Engineer: A phenylalanine stands out on one of the target's helices, with several binder side chains gathered around it. The target is a NusB/RsmB/TIM44 domain-containing protein from Verrucomicrobiota, possibly just one domain: MAQSSARRAALATMRAWRTEKRFAHLVIFKLLAKTKLSASDRAFALELFYGVLRNSTLLDFWIGRLRTAPVDIDLRDILRLGLYQLFILGTSEHAAVYETVELAQKRHRALINGILRAGLRRKDELRAMSCALKEARSPSTFEHLIRNFWSHAGNRISEPKPRKHCARGTTSHRLCMPGSTD

The starting design is a 69-residue helical minibinder: DDEIEELKKDFKELFEKIKNNEDYDDILELLFKLFESVADLADKYGDSEEAKEIADFLMALYDYIKENR

Structure prediction before any mutation:
């Protein structure tokens, strides 16, 4: 029995995230738990999914420059994965095109292949045109991550979460009457 | 409760593996075990703010581990 590829897992996650309206991390955590992928293939699926999410505006800009006609959302997800690998991640170009085209239904493969190959021919031009778009930055240090997590999330895992807004704890205290100060 | 104590134990084990620069695949397997634990807790108790914070933290750890391979 053939296992799902990392690319197929990423595509499935993108589609699930769009429909479920859940926090993205929980969507992919759940999907990866169901796979038979190796640790390295699961890591690659993470890279693909978050790469597309973090760069979705840039990827959609490039798709729009490569195709003027509307693109069905299912095909757009595949194009996002393809262009991320080709323009940003820098995977082997021929392998990335072939493996991404294989994600599409057979009737759409020629279209996807044509668009991705056009992207390769125009890669330098298209990347130059996208000067205004910026990506979110990664967290800085391991020590900061651990310190923040332990001081907040670790304690909350064991204890009830404190109230977010700690007013004076009265529900009927009215401030519209200055003479009623306590 | 046993699920939360196991989660804390797994986090401590993950931190030790990272600090000791243990095998990358072993670190990732434990990280993905924590992914599953958090997803299971969220399925059981709902997508609470705590679950989101833990999920954010796990992804930040993944980014750190990847950058420091």

Analyst: That is the target's Phe29. Every structure and binding effect here is computed, and none has been tested experimentally.

Engineer: Binder Phe57, in helix 3, rests against target Ile146. With arginine in its place, is binding tighter, looser or the same?

Analyst: About the same, by prediction, so the starting design stays. The pose moves and Arg57 finds no lasting partner, suggesting the ring's contact is dispensable.

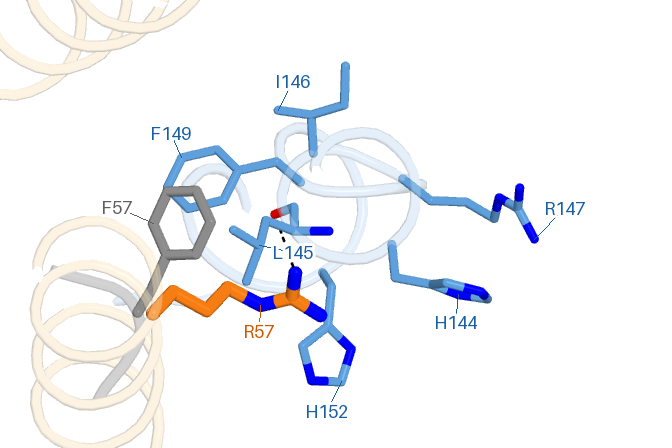
Arginine in place of Phe57 near target Ile146 and Phe149, with the old side chain gray, the new one orange and target residues blue. Only one of the repeated predictions is pictured each time, with dashes for its possible hydrogen bonds; the text goes by what most predictions agree on, which may be fewer bonds.

Engineer: Binder Phe32, in helix 2, sits among target Leu32, Ala39, Arg42, Ala43 and Leu46, while Glu53 has no steady contact. How would binding shift with tyrosine and tryptophan, respectively?

Analyst: It would likely weaken greatly, and no reliable pose emerges. A hydroxyl may suit that largely nonpolar pocket poorly, but the tryptophan could also be responsible.

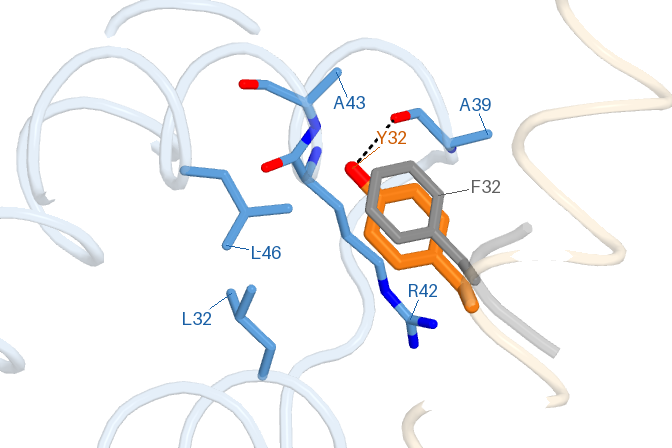
Tyrosine in place of Phe32, with target Leu32, Ala43 and Leu46.

Engineer: Which way does binding move with lysine in place of Glu53 and arginine in place of Leu58, which touches target Phe29?

Analyst: Sharply downward in the prediction, again without a trustworthy pose. Burying a charge beside Phe29 is a plausible cost, though neither change is isolated.

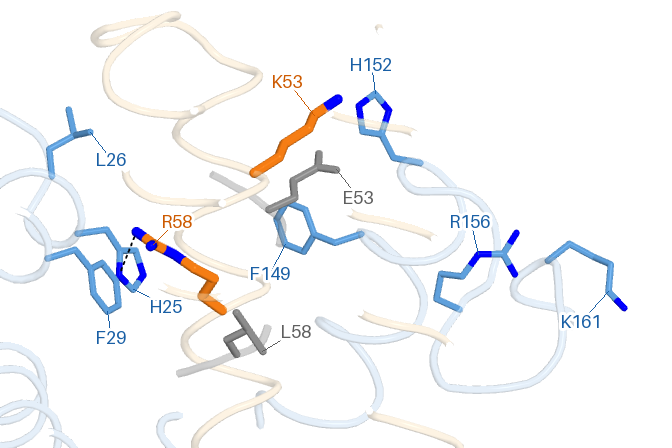
Lysine and arginine in place of Glu53 and Leu58, with target Phe29 and Arg156.

Engineer: Binder Lys12 has no steady contact, and Glu29 touches target Ala39 and forms a salt bridge with Arg42. With phenylalanine and aspartate, respectively, is the complex more or less stable?

Analyst: Less stable, as modelled. Phe12 only grazes target Trp150, and Asp29 only grazes Ala39. The shorter acid loses the salt bridge, which may outweigh the contacts binder Phe15 and Tyr64 gain.

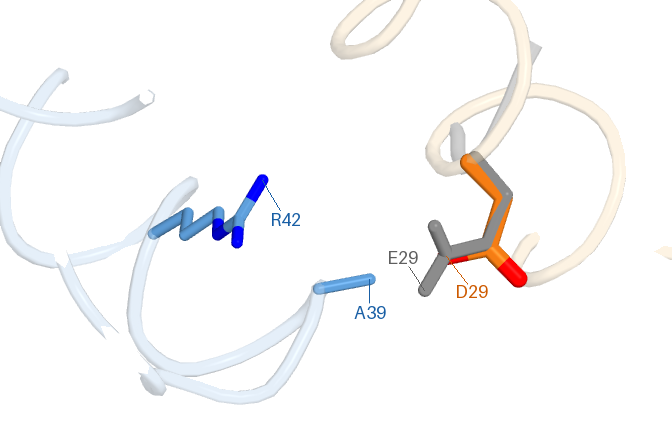
Aspartate in place of Glu29, with target Ala39 and Arg42.

Engineer: Binder Phe35 meets target Phe29, Leu32 and Leu46. Evaluate methionine there, together with arginine in place of Glu53.

Analyst: Predicted affinity increases, and this mutant becomes the running best. Met35 keeps Phe29, binder Val38 loses it, and Arg53 has no steady partner. The contacts don't explain the gain.

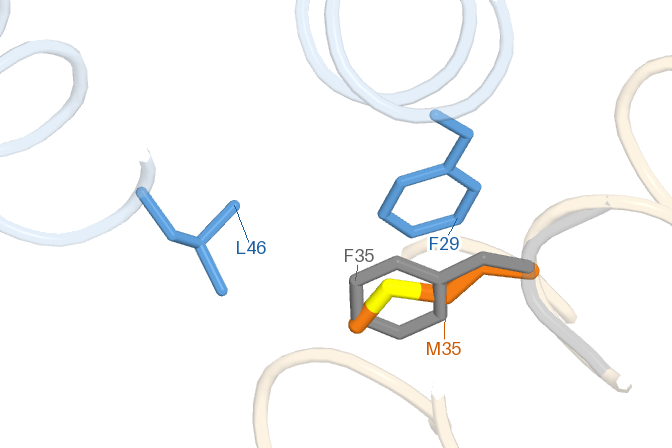
Methionine in place of Phe35 beside target Phe29 and Leu46, the old binder overlaid on the new pose.

Engineer: Binder Tyr62 touches target Ala43, Leu46 and Glu47, hydrogen bonding to Glu47 and the Ala43 backbone, and Asp63 brushes Arg54. My colleague thinks phenylalanine at 62 with tyrosine at 63 binds more poorly. Is that true?

Analyst: No, it is predicted to bind more strongly, and both changes carry forward. Phe62 keeps Ala43 and Leu46, while Tyr63 skims target Tyr50. Perhaps the hydrogen bonds scarcely repaid stripping water from the hydroxyl, but either change could be responsible.

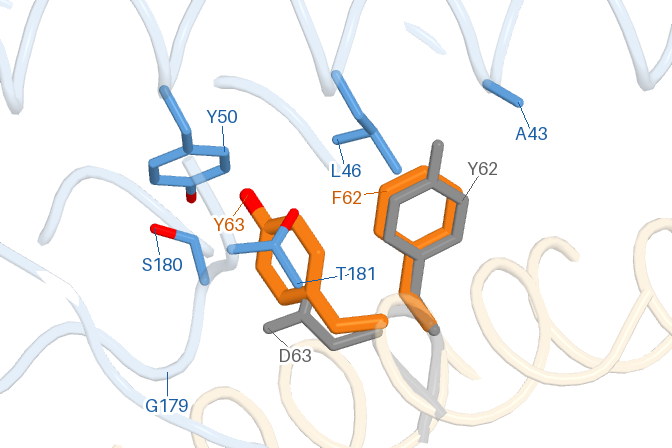
Phenylalanine and tyrosine in place of Tyr62 and Asp63, with target Ala43, Leu46 and Tyr50, the old binder overlaid.

Engineer: Binder Ala60 has no steady contact, and Lys66 forms a salt bridge with target Glu47. What is your verdict on valine and isoleucine, respectively?

Analyst: Much the same computed binding, so neither is kept. The pose shifts, with Val60 brushing target Phe142 and Ile146, and Ile66 brushing Glu47. New hydrogen bonds, from binder Tyr63 to Arg54 and binder Glu67 to Ser138, may offset the lost bridge.

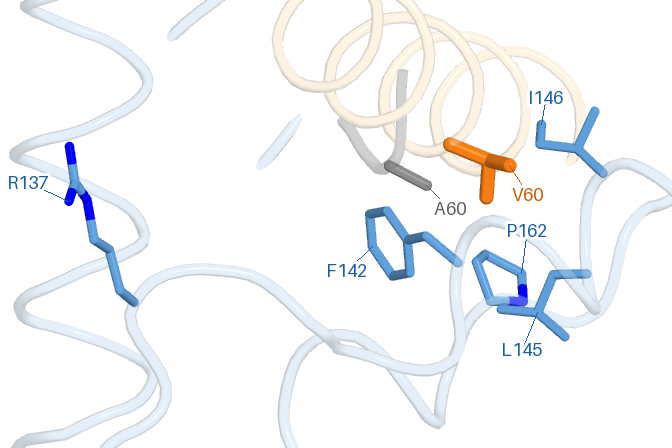
Valine in place of Ala60, with target Phe142 and Ile146.

Engineer: Binder Lys8 has no steady partner, and Asp25 lightly touches target Ala39. How would binding respond to leucine and glutamate, respectively?

Analyst: It would probably not shift, although the pose does. Leu8 finds no partner, and Glu25 hydrogen bonds to target Ser40. Such a bond at the rim may gain little over bonding to water.

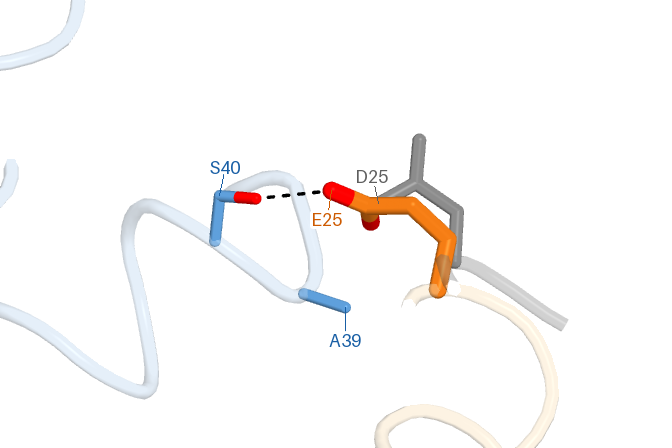
Glutamate in place of Asp25, with target Ala39 and Ser40.

Engineer: In the running best, Met35 touches target Phe29 and Leu46. Where does binding go with phenylalanine back in its place?

Analyst: Downward, by prediction, so methionine stays. The ring touches the same residues, so I infer that a flexible chain fits between them better. This lone change supports crediting methionine in the earlier gain.

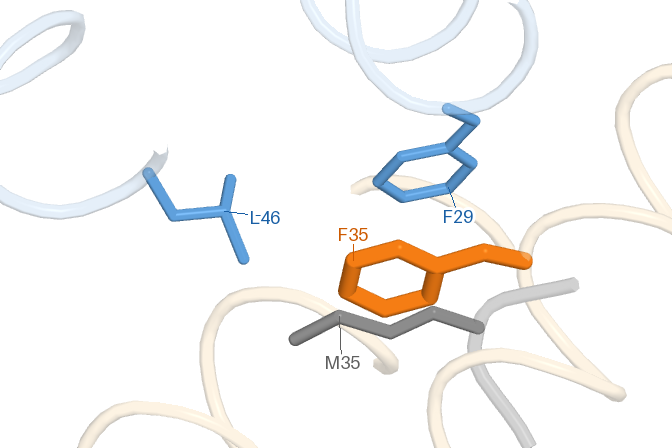
Phenylalanine in place of Met35, with target Phe29 and Leu46.

Engineer: Would glutamine in place of binder Ala60, still without a steady partner, make the complex more or less stable?

Analyst: About equally stable in the model. Gln60 makes no lasting contact either, so this position seems tolerant but offers little.

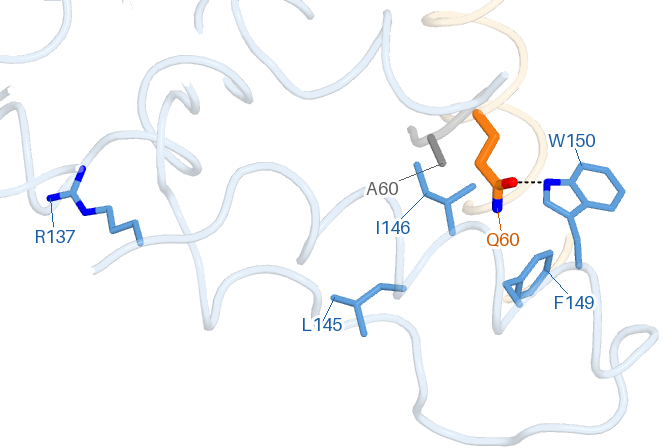
Glutamine in place of Ala60, with target Leu145, Ile146 and Phe149.

Engineer: Evaluate phenylalanine in place of Leu58, which touches target Phe29, with threonine in place of Lys66, the partner of target Glu47.

Analyst: Predicted affinity falls steeply. Phe58 still meets Phe29, but Thr66 has no steady contact and the pose moves. Despite some new contacts, binder Glu29 and Asp43 lose their bridges to Arg42 and Arg22, and Met35 loses Leu46. Since isoleucine at 66 was tolerated, I suspect crowding by the ring, without proof.

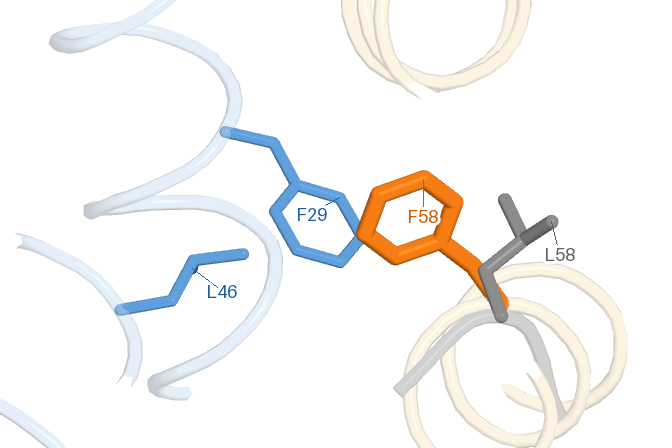
Phenylalanine in place of Leu58, with target Phe29 and Leu46, the old binder overlaid.

Engineer: Binder Glu49, at the start of helix 3, just reaches target Gly154. Is my colleague right that proline there binds more poorly than the running best?

Analyst: No, predicted binding is comparable, and Glu49 stays. Pro49 has no steady contact, the pose shifts, and binder Asp47 loses its close fit against Arg22. A helix's first turn often accepts proline, which may explain the tolerance.

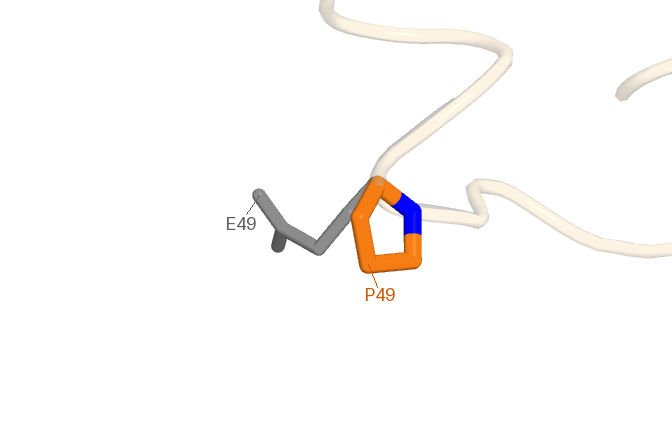
Proline in place of Glu49, the old binder overlaid, with no target residue close enough to draw.

Engineer: Binder Glu36 lies against target Ala33. With alanine in its place, is binding tighter, looser or the same?

Analyst: Tighter, by prediction, making this the running best. Ala36 keeps that contact. A methyl group probably suits this small nonpolar spot better than a carboxylate with no charged partner.

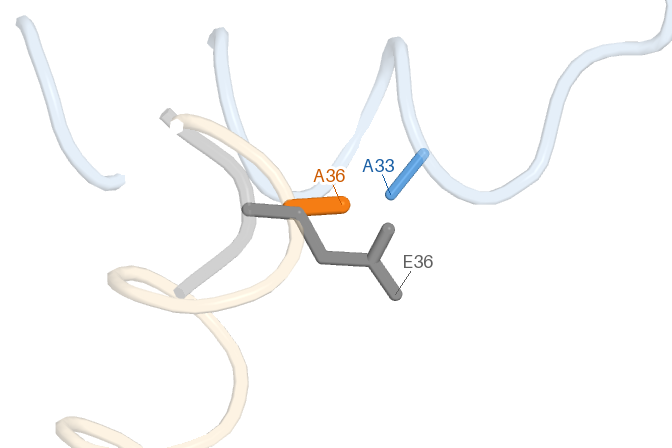
Alanine in place of Glu36, with target Ala33.

Engineer: Binder Ala39 touches target Phe29 and Lys30, and Met59 spans His25, Phe29, Leu46 and Tyr50. How would binding shift with tryptophan and asparagine, respectively?

Analyst: It would likely weaken greatly. Trp39 keeps the same neighbors, but Asn59 loses Phe29 and Leu46. The pose moves, and binder Asp43 loses its bridges to Arg22 and Lys30. Bulk at 39, polarity at 59, or both may be at fault.

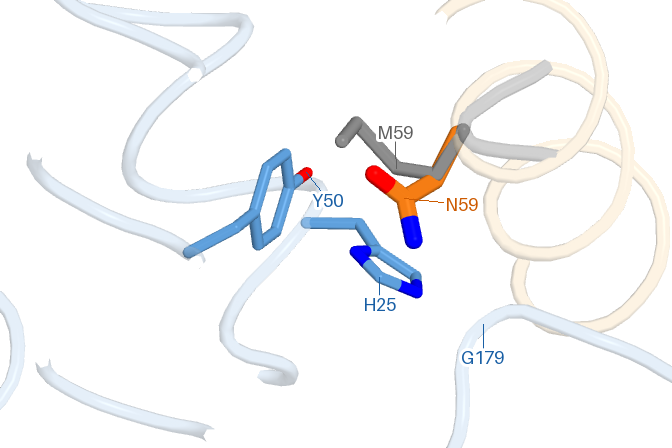
Asparagine in place of Met59, with target His25 and Tyr50, the old binder overlaid.

Engineer: Binder Asp47, in a loop, touches target Leu26 and forms a salt bridge with Arg22, while Lys66 pairs with Glu47. Which direction does binding take with asparagine and arginine, respectively?

Analyst: Downward, as computed. Arg66 preserves its bridge, but Asn47 has no steady contact, and in the shifted pose binder Asp43 no longer rests against Lys30. The missing charge at 47 is the likelier cause, though it is not isolated.

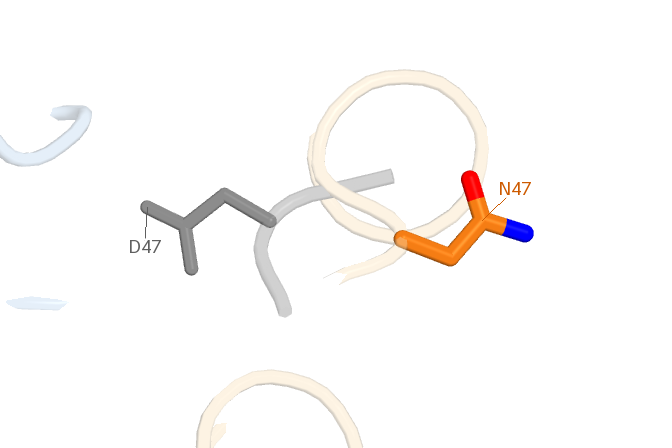
Asparagine in place of Asp47, the old binder overlaid, with no target residue close enough to draw.

Engineer: Which design comes out best overall?

Analyst: The one carrying Met35, Ala36, Arg53, Phe62 and Tyr63. It is predicted to bind far better than the start, with a confidently modelled interface: DDEIEELKKDFKELFEKIKNNEDYDDILELLFKLMASVADLADKYGDSEEAKRIADFLMALFYYIKENR

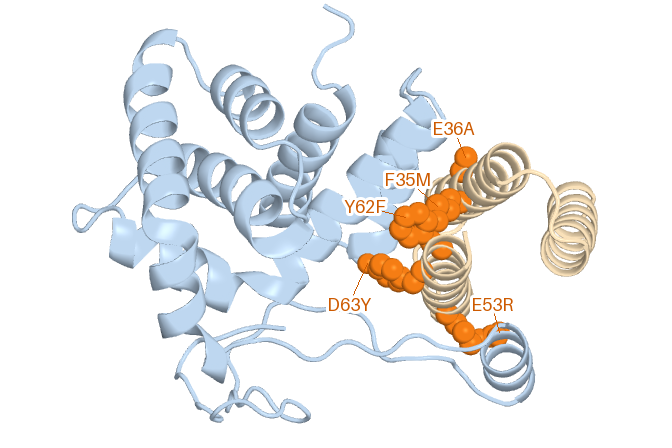
The final complex, target pale blue and binder pale orange, with side chains that differ from the start as orange spheres.

Engineer: So what does this target want from a binder?

Analyst: The predictions favor a closely fitted nonpolar core over target Phe29 and Leu46, made by binder Phe32, Met35, Ala39, Leu58, Met59 and Phe62. Single changes support flexible methionine at 35 and small alanine at 36, while the other preferences rest on paired changes and contacts. Around that core, they favor binder acids at 29, 43 and 47 facing target Arg42, Lys30 and Arg22. Positions 49, 57 and 60 look tolerant. They suggest avoiding extra bulk, charge or polar groups in the core, and keeping the rim's acids charged and long enough to reach their partners.